Scientist: The target is a DUF2087 domain-containing protein from Collinsella, with this sequence: MDELIDFKKRFLKNGELVSIPKKESYKRIMLLWAVSFFELNTSYTELQVNRVLSQLYPDYAVLRRYLVDYGFLLRDERGLKYEVNRDVHGIES

The starting design is a 69-residue minibinder: QNITEKELEEAFERAVKVRGNPENAFILFLLRAEPYLKSDKSLKKAFKKLAKKVVGKDSKAVDEYFKEQ

Predicted structure:
Amino acid sequence: MDELIDFKKRFLKNGELVSIPKKESYKRIMLLWAVSFFELNTSYTELQVNRVLSQLYPDYAVLRRYLVDYGFLLRDERGLKYEVNRDVHGIES
Amino acid sequence: QNITEKELEEAFERAVKVRGNPENAFILFLLRAEPYLKSDKSLKKAFKKLAKKVVGKDSKAVDEYFKEQ
């Protein structure tokens, strides 16, 4: 809770991300925040992902890369479809 | 739509089983509910009670967050 409040104060302005946090704990909160704008059990094209993220941050490609690299969004084997990772929150496999 | 406190707690516990990290699971639950908290007092109350269970009784952060909602 404390880090969520502090993240919002430091990294958001008018509901938009102003910078990428350097600290990993804030990055994880940023990615939780960003992925919350995506619906569960829904398949997205890359264009649709970009449309969602462009409302959050001007460099949406950087934000998309973080979401995929940290495992918050899953990309299929063909790279054509994205979906929210339901297990993203530190769940052991 | 009036989700009972019990229904919210059950949904959260299912999410924790899948995700394993209760604070991160709660943060995502909360972030998805935020657009509705201002207009649905019973939902806001249920989320506040759940937040205190997840973070503990002495969390000033919970009170601060829900003051802004």

What does the site look like?

Colleague: The structures and binding changes all come from computer predictions of each variant's interface, not from measurements. The site is largely helical. The binder's second helix lays Phe26, Ile27, Leu30 and Leu31 against a hydrophobic surface formed by target Met1, Leu4, Leu32 and Trp33. Its fourth helix covers the target's N-terminal end, and two binder glutamates pair with target Lys8 and Lys9. Each variant is compared with the template, the best design so far.

Scientist: Binder Glu64, in the fourth helix, rests against target Ile5 and forms a salt bridge with Lys9. If the E64P variant were made, would it lose grip on the target?

Colleague: Yes, its predicted grip would loosen greatly, and no reliable bound arrangement emerges. Proline removes both the negative charge and a backbone hydrogen bond donor, so it probably disturbs the helix as well as the salt bridge.

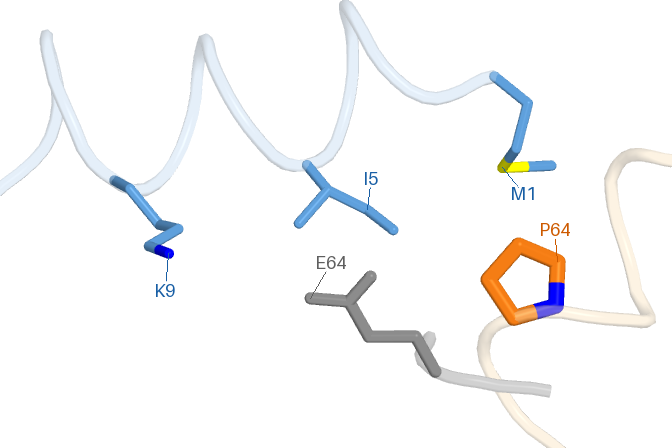
E64P near target Met1, Ile5 and Lys9, with the old side chain gray, the new one orange and target residues blue. Only one of the repeated predictions is pictured each time, with dashes for its possible hydrogen bonds; the description keeps to bonds found in a majority of the models.

Scientist: Binder Leu31, in the second helix, sits against target Leu32 and Trp33. Is the L31Q variant a stronger or weaker binder than the template?

Colleague: Much weaker, by prediction, and its placement on the target is uncertain. Glutamine's amide needs hydrogen bond partners, which this hydrophobic patch is unlikely to supply.

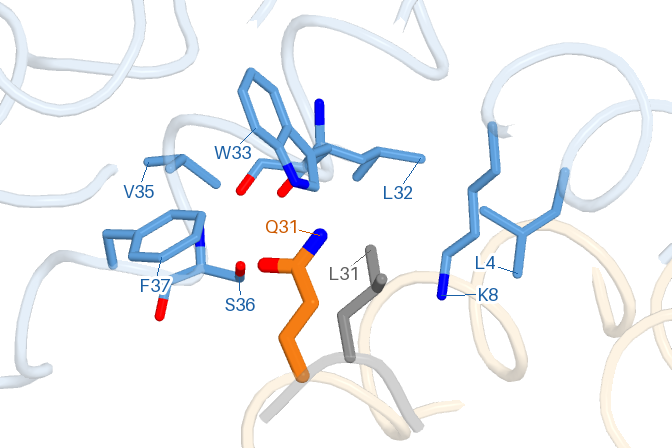
L31Q overlaid on the template's pose, near target Leu4, Leu32 and Trp33.

Scientist: Next door, binder Arg32 contacts target Ser36 and Leu40 and hydrogen bonds to the backbone of Phe38. Should I expect R32Y to leave binding intact, or change it?

Colleague: Expect a large change for the worse, with no dependable picture of the complex. Arginine's long, flexible side chain suits reaching a backbone carbonyl, and a rigid tyrosine ring probably cannot match that geometry.

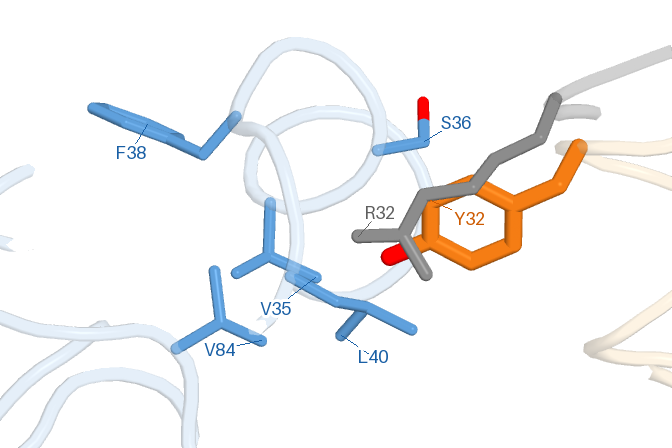
R32Y beside target Ser36, Phe38 and Leu40.

Scientist: Back at binder Glu64, which meets target Ile5 and Lys9, is E64D deleterious to binding?

Colleague: Yes, it is predicted to be deleterious, and the binder's position is unresolved. Aspartate keeps the charge but is one methylene shorter, so it may struggle to reach both target residues. The setback is smaller than with proline.

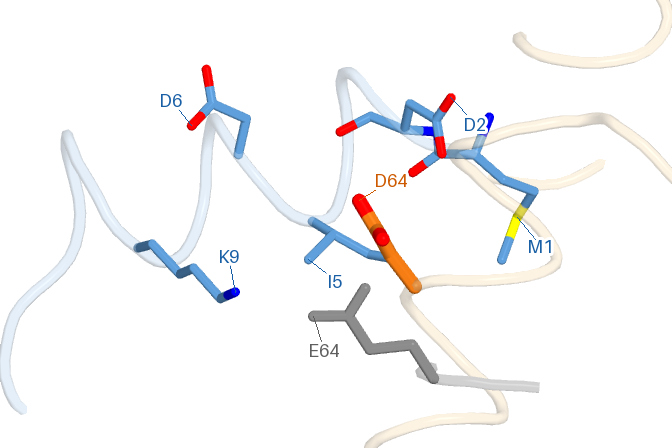
E64D overlaid on the template's pose, near target Ile5 and Lys9.

Scientist: L31M puts methionine where the binder's leucine meets target Leu32 and Trp33. Would ordering it give me a better binder than I have now?

Colleague: No, a far worse one in the predictions, with no trustworthy contacts to inspect. Methionine is hydrophobic too, so that property alone seems insufficient. Its flexible, unbranched chain may fill the space less well.

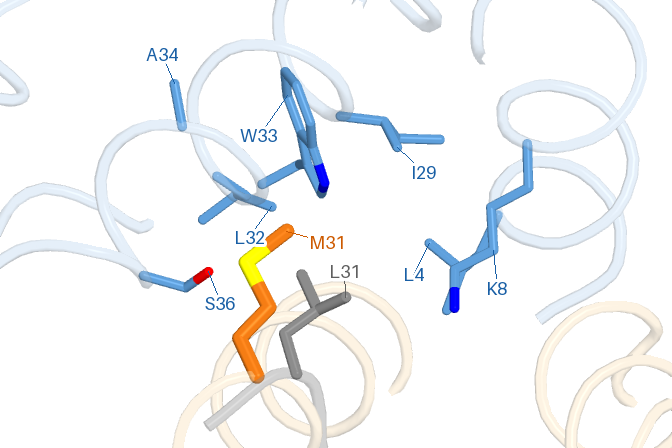
L31M superimposed on the template's pose, with target Leu4, Leu32 and Trp33.

Scientist: Binder Asn24, early in the second helix, touches target Leu32 and His89. Would N24Y be a gain or a loss for binding?

Colleague: A large predicted loss. The binder finds no convincing position, so the cause is uncertain, but the aromatic ring may be too bulky here.

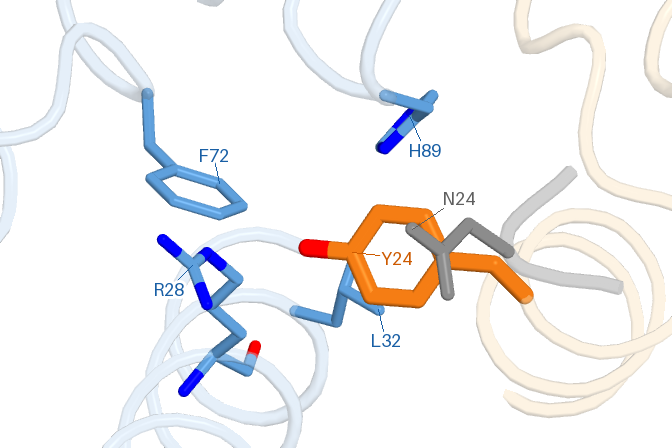
N24Y overlaid on the template's pose, among target Arg28, Leu32, Phe72 and His89.

Scientist: Binder Arg19, in the first helix, hydrogen bonds to the backbone of target Arg86. Would the R19G variant lose grip?

Colleague: Yes, its modelled grip would loosen sharply, leaving the complex poorly defined. Glycine has no side chain to reach the target, and its flexibility may also destabilize the helix.

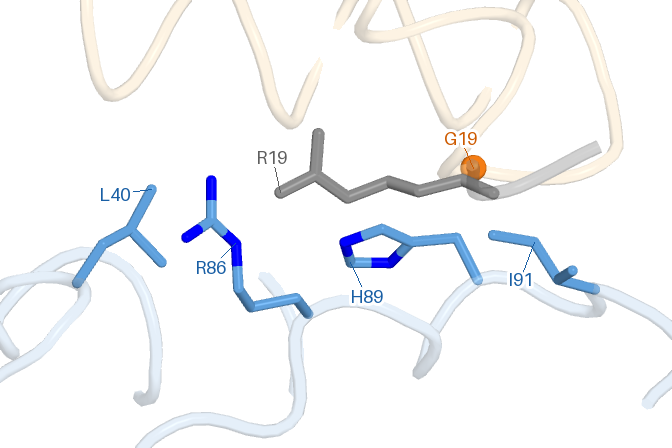
R19G superimposed on the template's pose, near target Arg86, His89 and Ile91.

Scientist: Binder Leu30, in the second helix, lies against target Met1. Is L30D stronger or weaker than the template?

Colleague: It is computed to be far weaker, without a credible docking arrangement. Putting a carboxylate against methionine would probably strip water from the charge while giving up a hydrophobic contact.

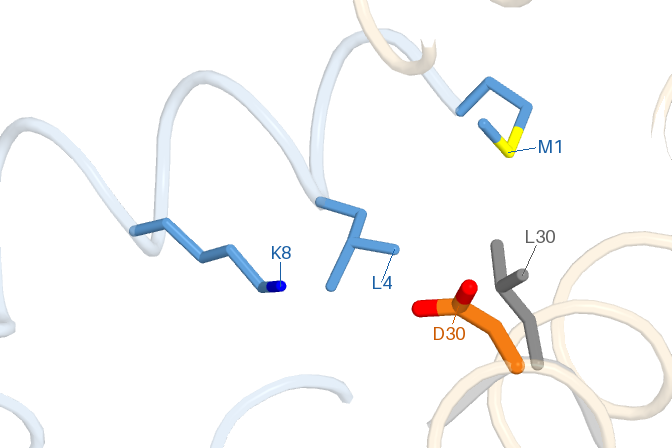
L30D overlaid on the template's pose, beside target Met1, Leu4 and Lys8.

Scientist: N24Q lengthens the binder amide that touches target Leu32 and His89. Should I expect binding to stay intact, or change?

Colleague: Expect it to change, much for the worse. No clear binding geometry emerges, so contacts cannot explain the result. Extra length alone apparently does not help.

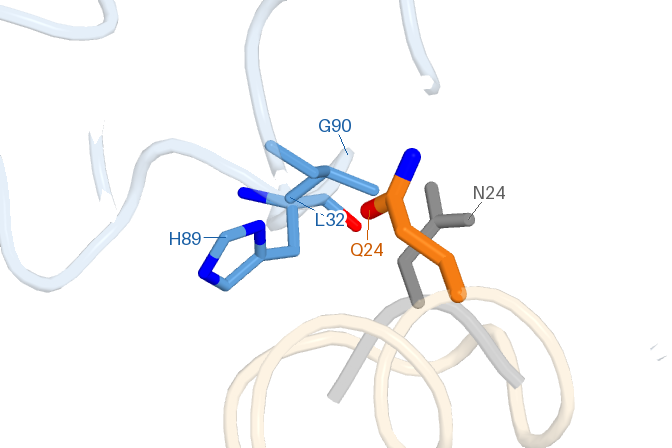
N24Q placed on the template's pose, with target Leu32, His89 and Gly90.

Scientist: Binder Asn21, in the loop before the second helix, only grazes target His89. Is N21D deleterious?

Colleague: Yes, severely so in the prediction, and the binder cannot be placed reliably. So faint a contact does not account for that. The added charge might affect the loop, but that is speculation.

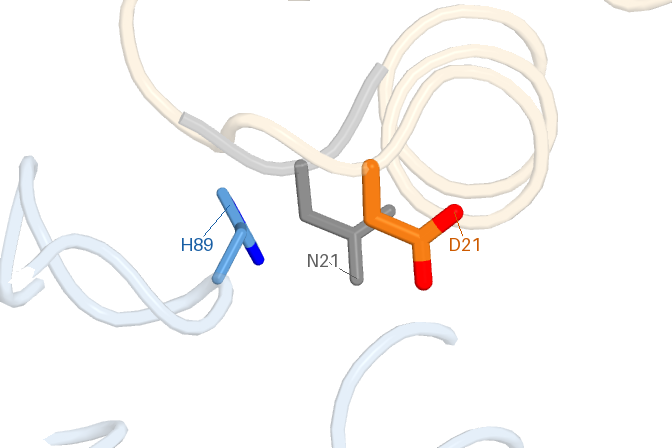
N21D overlaid on the template's pose, beside target His89.

Scientist: N24E puts an acid where binder Asn24 meets target Leu32 and His89. Would ordering it give me a better binder?

Colleague: Yes, a better predicted binder, and it becomes the template. Glu24 keeps the contact with target Leu32 and now lies against target Arg28, forming a salt bridge. Elsewhere, binder Val55 gains contact with target Met1. Glutamine is almost the same size and fared badly, so the negative charge is the likely advantage.

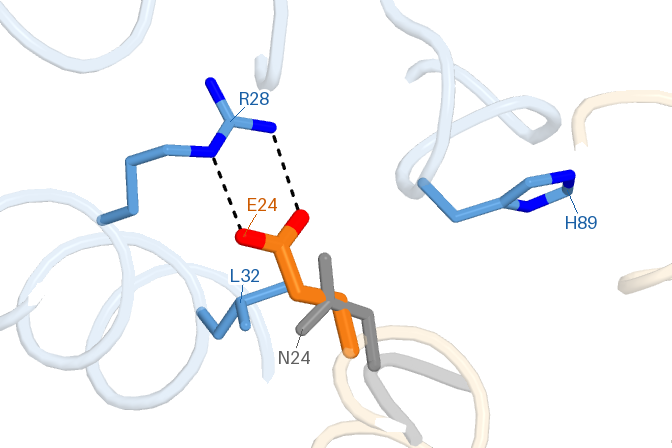
N24E with target Arg28, Leu32 and His89.

Scientist: In that template, binder Ala25 in the second helix touches target His89. Would A25V be a gain or a loss?

Colleague: A predicted gain, carried forward alongside N24E. Yet Val25 makes no consistent contact with the target, so its contacts do not explain the improvement. It might alter packing within the binder.

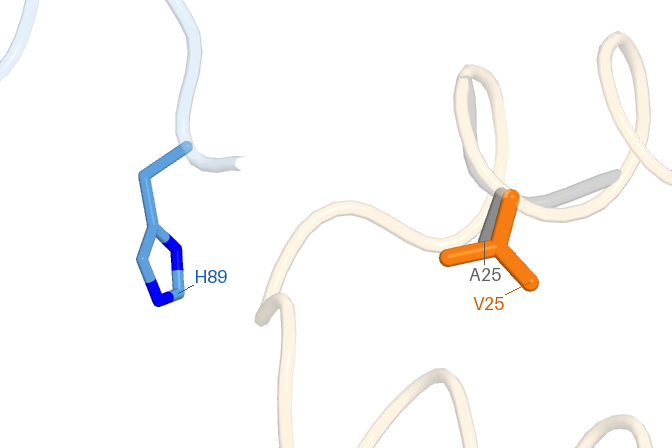
A25V beside target His89.

Scientist: Binder Glu34, further along that helix, forms a salt bridge with target Lys8. If E34F were made, would it lose grip?

Colleague: Yes, its computed grip would loosen greatly, with no well-defined bound position. Phenylalanine cannot form the salt bridge, and its ring is probably a poor fit beside the lysine's charged tip.

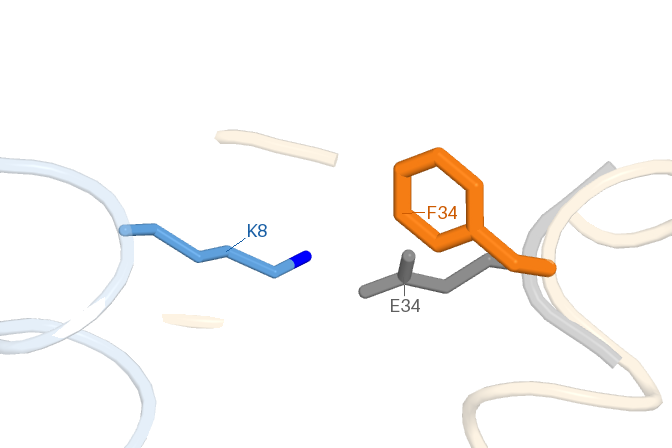
E34F superimposed on the template's pose, next to target Lys8.

Scientist: Binder Asp58 sits in a loop and has no lasting contact with the target. Is the D58S variant stronger or weaker?

Colleague: Neither; its predicted binding is about on par with the template's. Serine makes no lasting contact either, which suggests this side chain matters little to the interface. The template keeps Asp58.

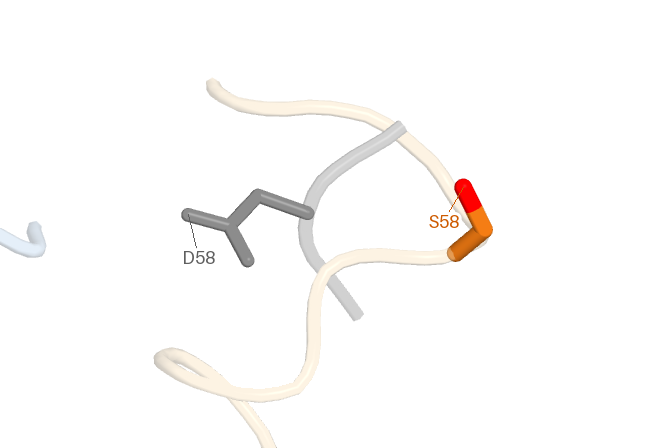
D58S with the template laid onto the variant's pose and no target residue close enough to draw.

Scientist: E34D shortens the binder acid that pairs with target Lys8. Should I expect it to leave binding intact, or change it?

Colleague: Change it, and the prediction is far worse. Asp34 still forms the salt bridge. Binder Glu64 even picks up contact with target Ile5, while binder Tyr65 meets target Leu4 and hydrogen bonds to Lys8. These contacts do not explain the loss. Perhaps the shorter acid holds its partner only at some cost to the overall fit.

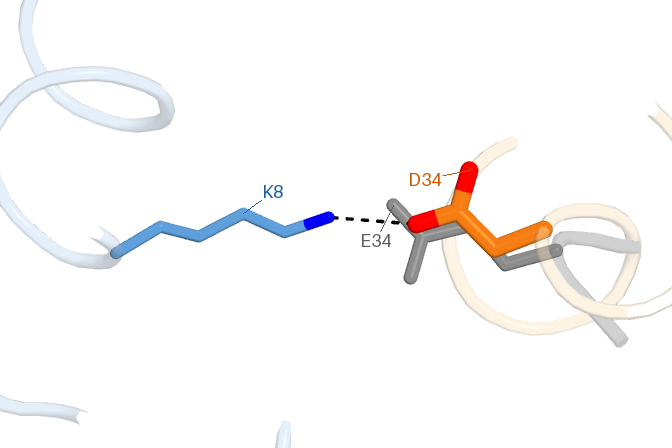
E34D next to target Lys8.

Scientist: L31I swaps binder Leu31, against target Leu32 and Trp33, for its isomer. Is that deleterious?

Colleague: Yes, it is predicted to be highly deleterious. Ile31 keeps target Trp33 but trades target Leu32 for Leu4. Isoleucine branches closer to the backbone, which shifts its bulk. Together with glutamine and methionine, this suggests that the patch needs leucine's particular shape.

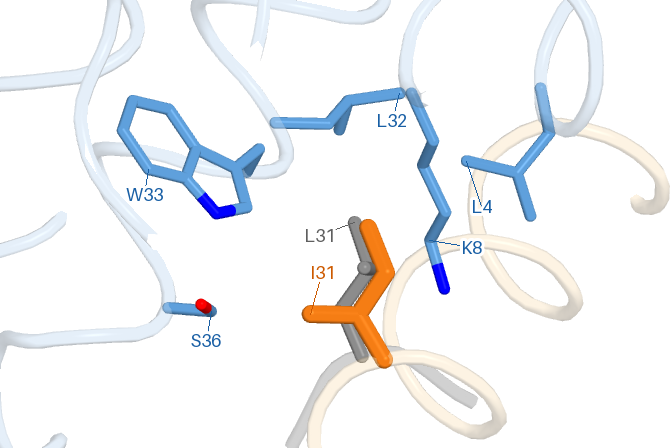
L31I among target Leu4, Leu32 and Trp33.

Scientist: Binder Val55, in the third helix, touches target Met1. Would ordering V55F give me a better binder than I have now?

Colleague: Yes, it is expected to bind better, and the mutation joins the template. Phe55 still contacts target Met1, and binder Glu64 recovers the contact with target Ile5 that it had in the starting design. Aromatic rings often sit favorably against methionine, and the larger side chain may cover it more fully.

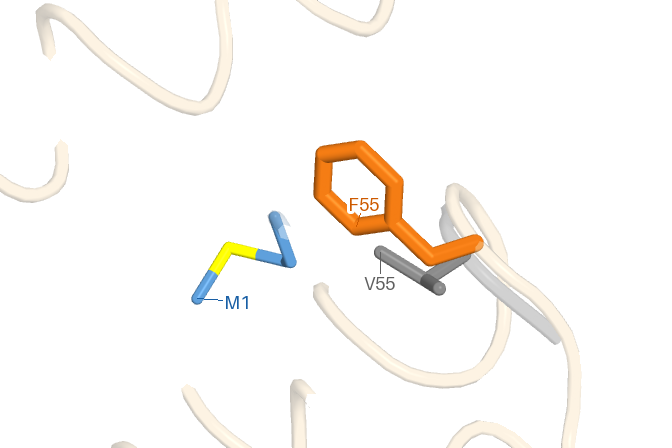
V55F beside target Met1.

Scientist: In this template, binder Arg19 rests against target Asp87 and Val88. Would R19Y be a gain or a loss?

Colleague: A gain in predicted binding, so it is kept. Tyr19 retains both contacts and adds a hydrogen bond to target Arg28. Its ring probably supplies the packing surface that glycine lacked, and removing a positive charge near the target's arginine may also help. The same swap fared badly at binder position 32, so the surroundings matter.

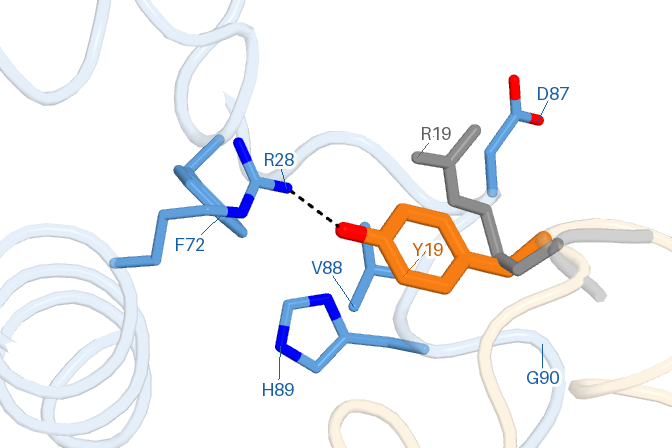
R19Y with target Arg28, Asp87 and Val88.

Scientist: Which design comes out best overall?

Colleague: The one carrying R19Y, N24E, A25V and V55F. It is predicted to bind far better than the starting design, and its interface is modelled with confidence. Its sequence is: QNITEKELEEAFERAVKVYGNPEEVFILFLLRAEPYLKSDKSLKKAFKKLAKKVFGKDSKAVDEYFKEQ

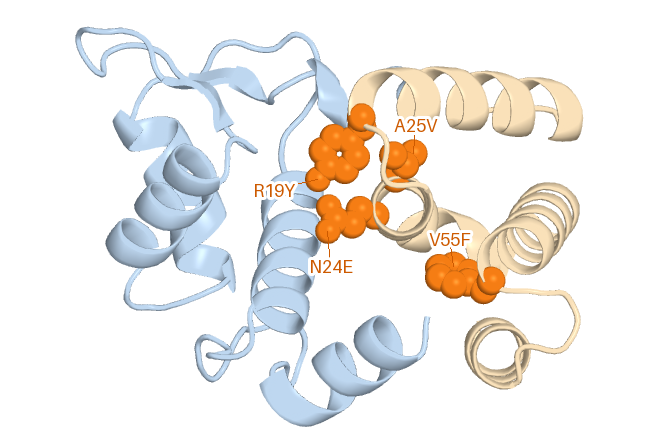
The whole final complex, with the target pale blue, the binder pale orange and side chains that differ from the start as orange spheres.

Scientist: So what does this target want from a binder?

Colleague: The predictions favor a closely fitted hydrophobic center. Binder Leu31 belongs against target Leu32 and Trp33, with binder Ile27 and Leu28 alongside. Target Met1 is best surrounded by nonpolar side chains, including binder Phe26, Leu30 and an aromatic Phe55.

Around that center, they favor glutamates at binder positions 24, 34 and 64, paired with target Arg28, Lys8 and Lys9 respectively. They also favor binder Arg32 for reaching the backbone of target Phe38, and binder Tyr19 for meeting target Arg28, Asp87 and Val88. Valine is preferred to alanine at binder position 25, for unclear reasons.

On the binder, they argue against shortening Glu34 or Glu64, adding an acid at 21 or 30, and placing glycine at 19 or proline at 64. They also disfavor glutamine at 24 and the aromatic rings tried at 24, 32 and 34. Even close relatives of Leu31 fare badly, so a side chain here appears to need the appropriate reach and shape as well as suitable chemistry.